The target is a dinitrogenase iron-molybdenum cofactor biosynthesis domain-containing protein from Desulfobacterales.

Target sequence: MIKRILIPISGDDVAPRFDLATEVLVILISRNNEIEEERTVVLPGASAEKLCHLILTENIHILICGAIEDEFYQFLKWKKVTIFDSVISSWQNAFDCYLNNTLSPGAILYPRIVENTPYQF

Starting nanobody, numbered sequentially along the chain: QVQLVESGGGLVQAGGSLRLSCAASGFTRSYYIMAWFRRAPGKEREFVAAIGSLGGKTYYTDSVKGRFTISRDHAKNTVSLQMNSLRPEDTAVYYCARVRRLYRDVSVEDVDYWGQGTRVTVSA

A model of the two together, with the target as the first chain:
């Protein structure tokens, strides 16, 4: 079946805040995870309510986003949208992880140089 | 300050080849849907080819399938159109464009930004 994926974006990143996004990607993938269609939608202004409406009218199955307020999260879950929220990543990397079944809510996918620390505090 | 600059146009004999290139600058994102359009003398702009933001999915108008190949180089921020087996009816001004949608029939209304165009003339 064709899956419809929506990603709120800011530049190359998954938008940090769902409610502040003014640009979204809509990507349609086949059963074989091949991209069939892509669309960039520019919203007239930031509105979580209008973005939820877009998600429903576009029949989105999968939402990949950053921070989202609980009321909109619960609403979209009730509408049977699968949500990968609190993602801190480029949208391209988050999308690749989704296709490989390695994306989880709360993922931080930006590379960092992290040295061992002997303790916290 | 977004700019799309086409190059590679010129005069070529029927059956010949040309490679068009489009350099993009001033974009705030690294991944865009890109397309080529053309305008033959006395006609409206028509869709030629499009390539997805990630580079894998392409569409072509029927009259160029098998002869033209669109490709992109993300590192150089360029999109190319390789045109083989050229015919006199391919004579047109070719425009690079950034578009909002990738599907079978990309219309001029889907275009965010146009290049200035490069002229291609195919002589019989």
């Amino acid at each position: 079946m064709i899956k419809r994926i929506l990603i709120p974006i800011s530049g190359d990143d998954v938008a940090p805040r769902f409610d502040l996004a003014t640009e979204v990607l809509v990507i349609l993938i086949s059963r074989n995870n091949e991209i069939e269609e892509e669309r960039t939608v520019v919203l007239p202004g930031a509105s979580a309510e209008k973005l939820c409406h877009l998600i429903l009218t576009e029949n989105i199955h999968i939402l990949i986003c950053g921070a989202i307020e609980d009321e909109f999260y619960q609403f979209l879950k009730w509408k049977k949208v699968t949500i990968f929220d609190s993602v801190i990543s480029s949208w391209q990397n988050a999308f690749d992880c989704y296709l490989n079944n390695t994306l989880s809510p709360g993922a931080i996918l930006y590379p960092r140089i992290v040295e061992n620390t002997p303790y916290q505090f | 300050q977004v700019q799309l600059v086409e190059s590679g146009g010129g005069l070529v004999q029927a059956g010949g080849s040309l490679r068009l290139s489009c350099a993009a600058s001033g974009f705030t994102r690294s991944y865009y849907i890109m397309a080529w359009f053309r305008r033959a003398p006395g006609k409206e702009r028509e869709f030629v080819a499009a390539i997805g933001s990630l580079g894998g999915k392409t569409y072509y108008t029927d009259s160029v399938k098998g002869r033209f190949t669109i490709s992109r180089d993300h590192a150089k921020n360029t999109v190319s159109l390789q045109m083989n087996s050229l015919r006199p009816e391919d004579t047109a001004v070719y425009y690079c464009a950034r578009v909002r949608r990738l599907y079978r029939d990309v219309s001029v209304e889907d275009v965010d930004y146009w290049g200035q165009g490069t002229r291609v003339t195919v002589s019989a």

All structures and effects on binding described here are computed predictions, not measurements.

## Step 1: R29S/L102F/V106P

Q: Binder R29 forms a salt bridge with target E23 and rests against I9 and G11. Binder L102 lies on target E38 and pairs with its backbone, while binder V106 has no stable contact. What does R29S/L102F/V106P do?

A: Predicted binding is reduced, so the starting design remains the current lead. The variant cannot be placed reliably on the target. Losing the charge that meets E23 is one plausible cause.

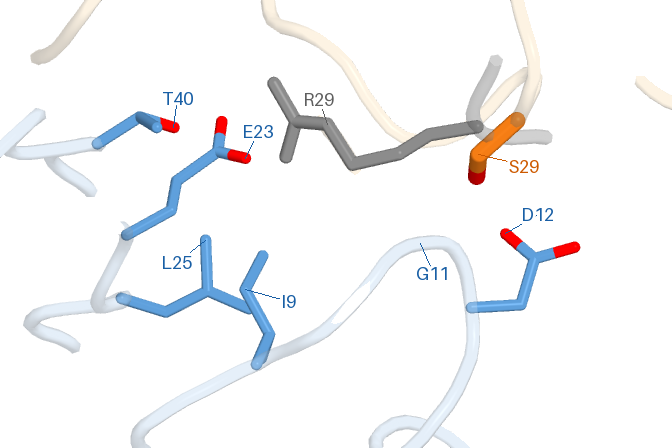
R29S overlaid on the earlier pose, with the old side chain gray, the new one orange, and target residues including I9, G11 and E23 blue. Here and below, any dashes link polar atoms that lie close in one sampled model; the description keeps to bonds found in a majority of the models.

## Step 2: R29F/L102F

Q: R29F/L102F puts phenylalanine at the binder positions facing target E23 and E38. How does it fare?

A: It is predicted to bind more weakly and is set aside. Its position on the target is uncertain. An aromatic ring cannot replace a salt bridge, though L102F may also contribute.

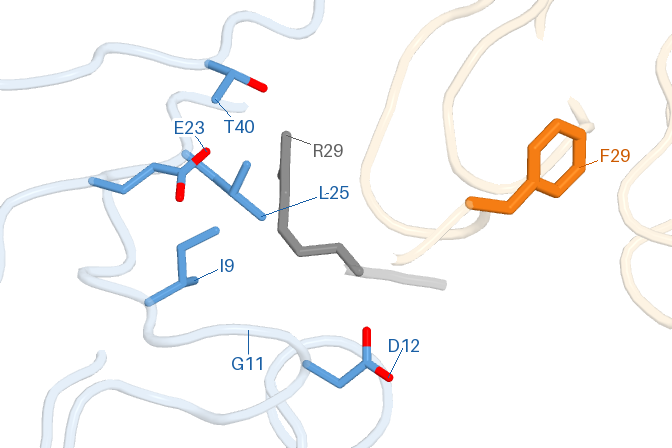
R29F overlaid on the earlier pose, near target I9, G11 and E23.

## Step 3: R29K/G52T

Q: Binder R29 pairs with target E23, and binder G52 only grazes target E38. What follows from R29K/G52T?

A: The variant is predicted to bind worse, and the current lead stands. No clear binding arrangement emerges. Because lysine keeps the positive charge, suspicion falls more on G52T, which adds a branched side chain where there may be little room.

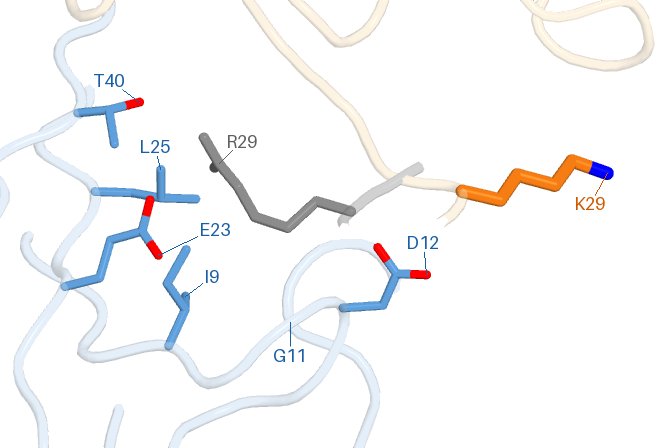
R29K superimposed on the earlier pose, beside target G11, D12 and E23.

## Step 4: R29F/I33W/R101Y

Q: Binder R29, I33 and R101 contact target E23, E38 and R39, respectively. What happens when R29F/I33W/R101Y makes all three aromatic?

A: Predicted binding falls, and none is kept. The new contacts cannot be read with confidence. Tryptophan may crowd E38, and the charge pair with E23 is no longer possible.

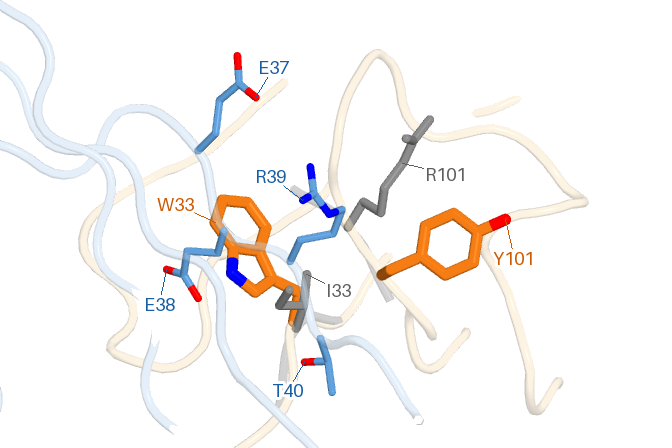
R101Y and I33W overlaid on the earlier pose, along target E37, E38, R39 and T40.

## Step 5: R29Y/D112E

Q: R29Y/D112E replaces the binder's partner for target E23 and lengthens an acidic residue with no lasting target contact. What is the effect?

A: Weaker binding is predicted, leaving the current lead in place. The complex is poorly defined. Since binder D112 lies outside the main contacts, removing the arginine is the likelier cause.

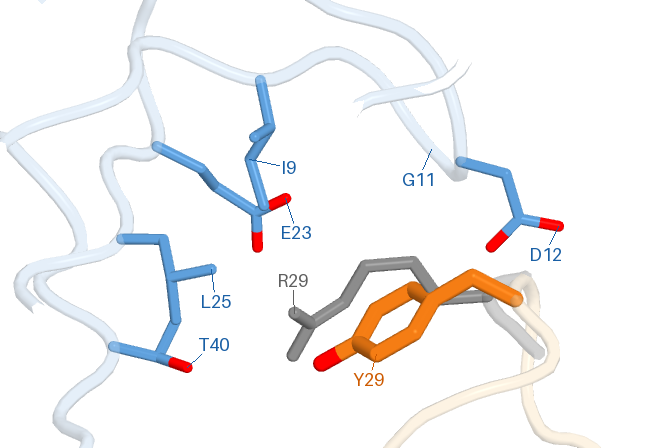
R29Y with target I9, G11, D12 and E23.

## Step 6: S53K/R101Q

Q: Binder S53 hydrogen-bonds to target E38 through both backbone and side chain, and binder R101 leans on target R39. How does S53K/R101Q compare?

A: It is predicted to bind worse and is dropped. There is no dependable placement to inspect. Lysine complements glutamate in charge, but may be too long for a site that holds serine. The share of R101Q is unknown.

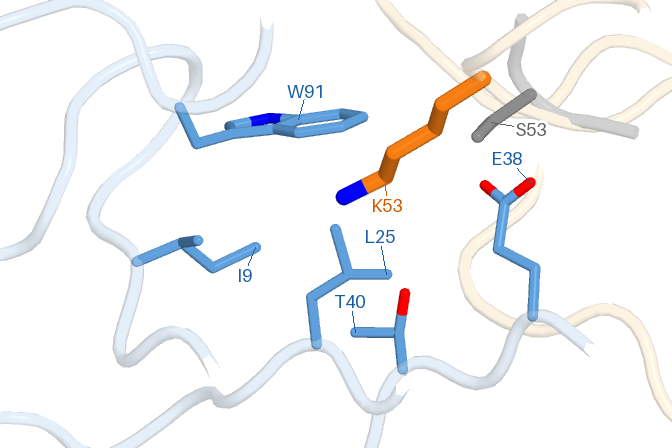
S53K among target L25, E38, T40 and W91.

## Step 7: R29F/I33A/L102Y

Q: Binder I33 and L102 both sit against target E38, while binder R29 reaches target E23. What comes of R29F/I33A/L102Y?

A: Predicted binding is reduced, so nothing carries forward. The nanobody finds no well-defined position. Besides removing a salt bridge, the substitutions shrink one neighbour of E38 and enlarge another, which could spoil the fit.

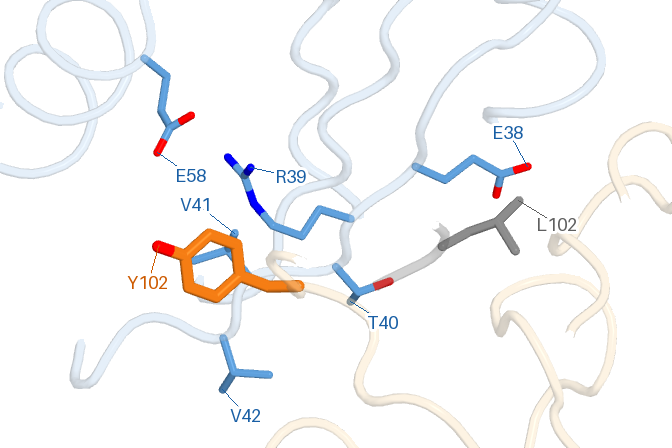
L102Y overlaid on the earlier pose, near target E38, R39, T40 and E58.

## Step 8: I33Y/K57N

Q: Binder I33 rests on target E38, and binder K57 brushes target I35 and E36. What does I33Y/K57N do?

A: This variant is predicted to bind more weakly, and the current lead stays. Its contacts are uncertain. Extra bulk beside E38 could be responsible, as could losing a positive charge near an acidic strand.

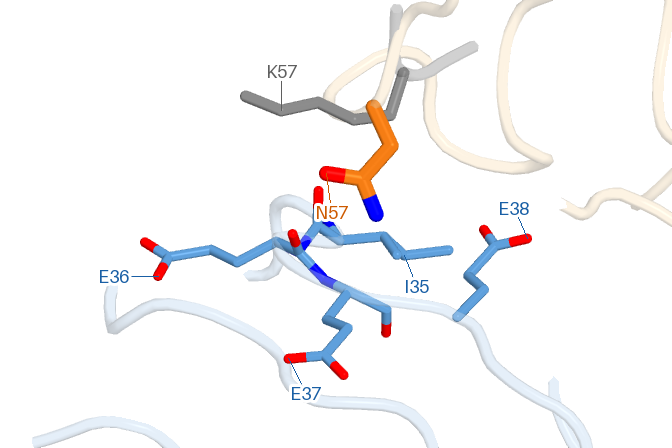
K57N beside target I35, E36, E37 and E38.

## Step 9: R29V/L102K

Q: R29V/L102K removes the binder's charge at target E23 and adds one where leucine meets target E38. How does the exchange turn out?

A: Binding is predicted to be worse, and both substitutions are discarded. No trustworthy arrangement results. Any attraction between the new lysine and E38 apparently fails to make up for the side chains removed.

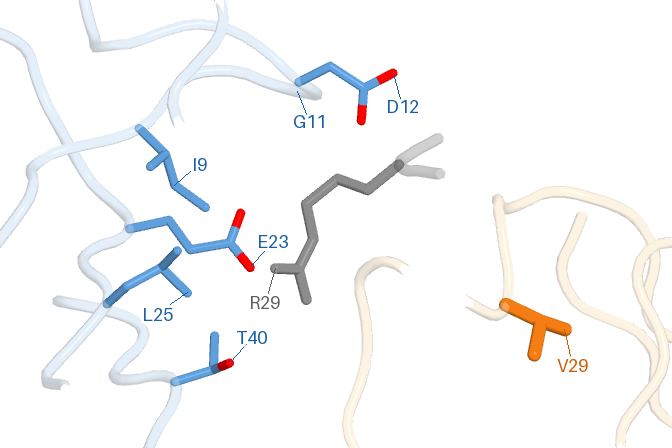
R29V superimposed on the earlier pose, with target I9, G11 and E23.

## Step 10: R29H/S30R/K57V

Q: Binder R29 pairs with target E23, binder S30 hydrogen-bonds to target D12, and binder K57 skims target I35 and E36. What about R29H/S30R/K57V?

A: Predicted binding is reduced, and the starting design is still the current lead. The variant's placement is unresolved. Mostly neutral histidine is probably a poor partner for E23, and arginine may not reproduce serine's close hydrogen bond to D12.

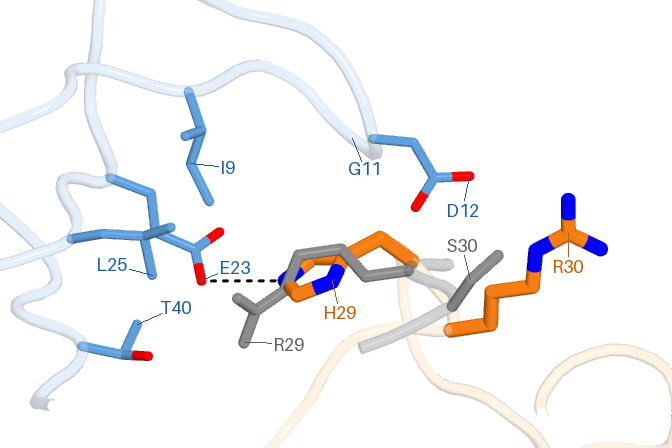
R29H and S30R near target G11, D12 and E23.

## Step 11: R101W/Y103H

Q: In the binder's CDR3 loop, R101 lies against target R39 and Y103 against target E37. What does R101W/Y103H change?

A: The variant is predicted to bind far more tightly and becomes the current lead. Binder W101 keeps the contact with R39 and adds a hydrogen bond to E37, which H103 still touches. Binder K57 also settles against target I35.

Tryptophan probably suits this spot because its ring can lie on arginine without charge repulsion while its NH donates a hydrogen bond. The gain belongs to the pair, however, as neither substitution is tested alone.

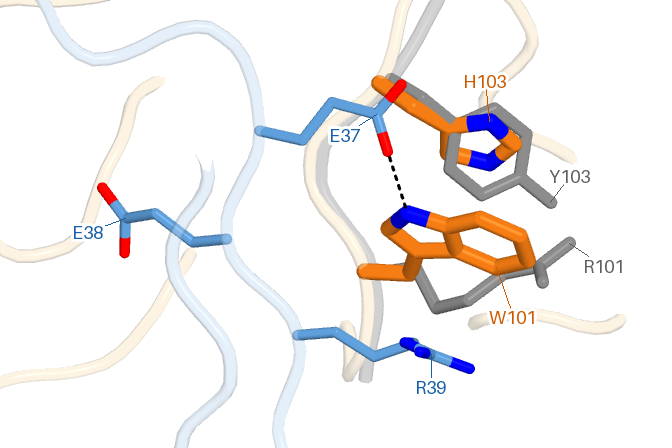
R101W and Y103H with target E37, E38 and R39.

## Step 12: G56T/R100T/H103T

Q: Binder G56 has no stable contact, R100 pairs backbone to backbone with target T40, and binder H103 rests on target E37. How does G56T/R100T/H103T fare?

A: Predicted binding is improved, and all three threonines enter the current lead. Binder T56 lightly touches target I35, T100 retains the backbone bond, and T103 hydrogen-bonds to E37 while still lying against it. That added bond may explain the gain, although the three effects cannot be separated.

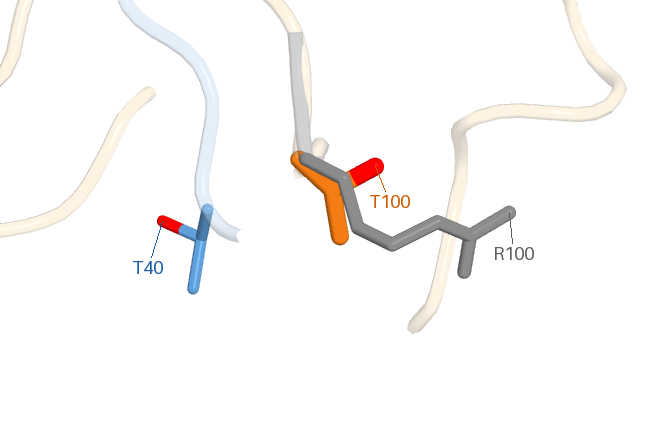
R100T next to target T40.

## Step 13: S53A/V99L

Q: Binder S53 hydrogen-bonds to target E38 and now also contacts target W91, whereas binder V99 has no consistent partner. What results from S53A/V99L?

A: It is predicted to bind more weakly and is not kept. Binder A53 preserves the backbone bond and the W91 contact, but has no hydroxyl to offer E38. Binder T103 also loses its hydrogen bond to target E37. With L99 still making no regular contact, the missing bonds are the likely cost.

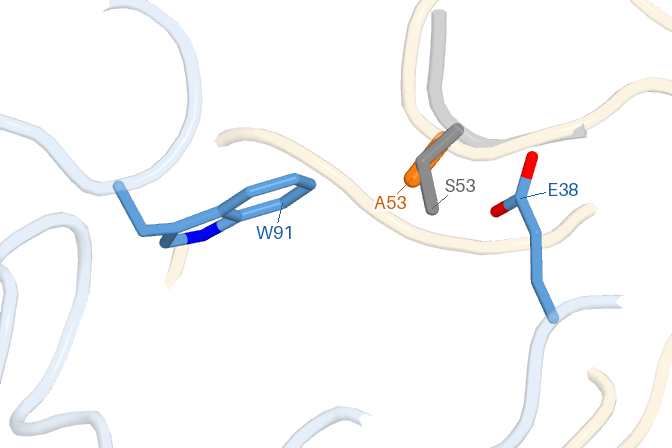
S53A with target E38 and W91.

## Step 14: R29K/T56R

Q: In the current lead, binder R29 touches target G11 but no longer bridges to E23, and binder T56 just reaches target I35. What does R29K/T56R do?

A: The pair is predicted to bind better, making this the current lead. Binder K29 keeps the G11 contact and restores the E23 salt bridge, while binder R56 forms another with target D96. Either or both may supply the gain. R29K also appears in step 3, so that loss probably reflects G52T or the different surrounding sequence.

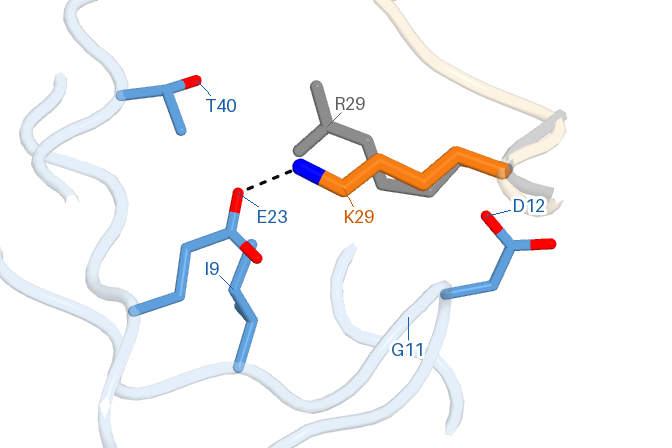
R29K beside target I9, G11, D12 and E23.

## Step 15: L54F/W101F

Q: Binder L54 nestles against target W91, Q92 and F95. Binder W101 lies on target R39 and hydrogen-bonds to E37. How does L54F/W101F compare?

A: Predicted binding is reduced, so the current lead holds. Binder F54 keeps leucine's contacts and also reaches target I27, I35 and E38. Binder F101 touches E37 and R39 but cannot donate the hydrogen bond. That loss may outweigh the extra contacts, or those contacts may reflect crowding.

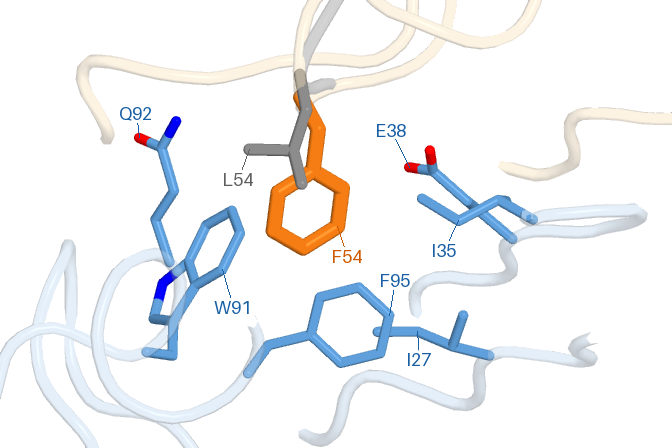
L54F among target I27, I35, E38, W91, Q92 and F95.

## Step 16: L102D/T103I

Q: Binder L102 lies on target E38 and pairs with its backbone, and binder T103 hydrogen-bonds to target E37. What is the effect of L102D/T103I?

A: The variant is predicted to bind far more weakly and is rejected. No reliable complex is obtained. Aspartate likely repels E38, and isoleucine lacks the hydroxyl that engages E37, so together they may dislodge the loop.

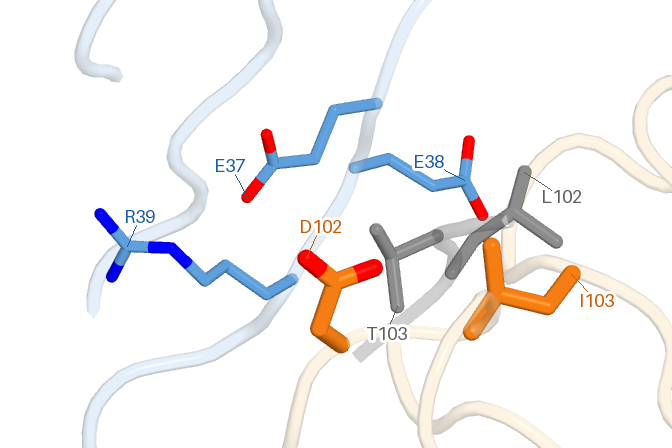
L102D and T103I by target E37, E38 and R39.

## What the target wants

The best design overall comes from step 14 and is predicted to bind far better than the start, with a confidently modelled interface. It carries R29K/G56R/R100T/R101W/Y103T.

Final sequence: QVQLVESGGGLVQAGGSLRLSCAASGFTKSYYIMAWFRRAPGKEREFVAAIGSLGRKTYYTDSVKGRFTISRDHAKNTVSLQMNSLRPEDTAVYYCARVTWLTRDVSVEDVDYWGQGTRVTVSA

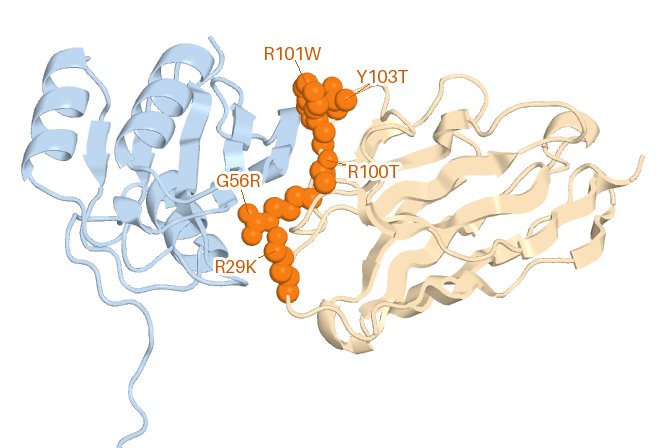
The final complex, with the target pale blue, the binder pale orange, and side chains that differ from the start as orange spheres.

The predictions favor a binder whose CDR3 runs along the target strand from E37 to T40, with binder positions 100 and 102 making backbone hydrogen bonds. The preferred combination has tryptophan at 101 to cover target R39, leucine at 102 against E38, and threonine at 103, which joins the tryptophan in hydrogen-bonding to E37.

Around this core, they favor positive side chains at binder positions 29, 56 and 57, facing target E23, D96 and E36. Serines at binder 30 and 53 bond to target D12 and E38, and binder Y59 bonds to the backbone of target E36. Binder Y31 and L54 cover the target helix around W91, while binder I33 sits against E38.

They disfavor variants that remove the charge at binder 29, add bulk at 33, 52 or 53, put an acid at 102, or strip hydrogen-bond donors from 53, 101 or 103. Each of these warnings is inferred from substitutions made in combination.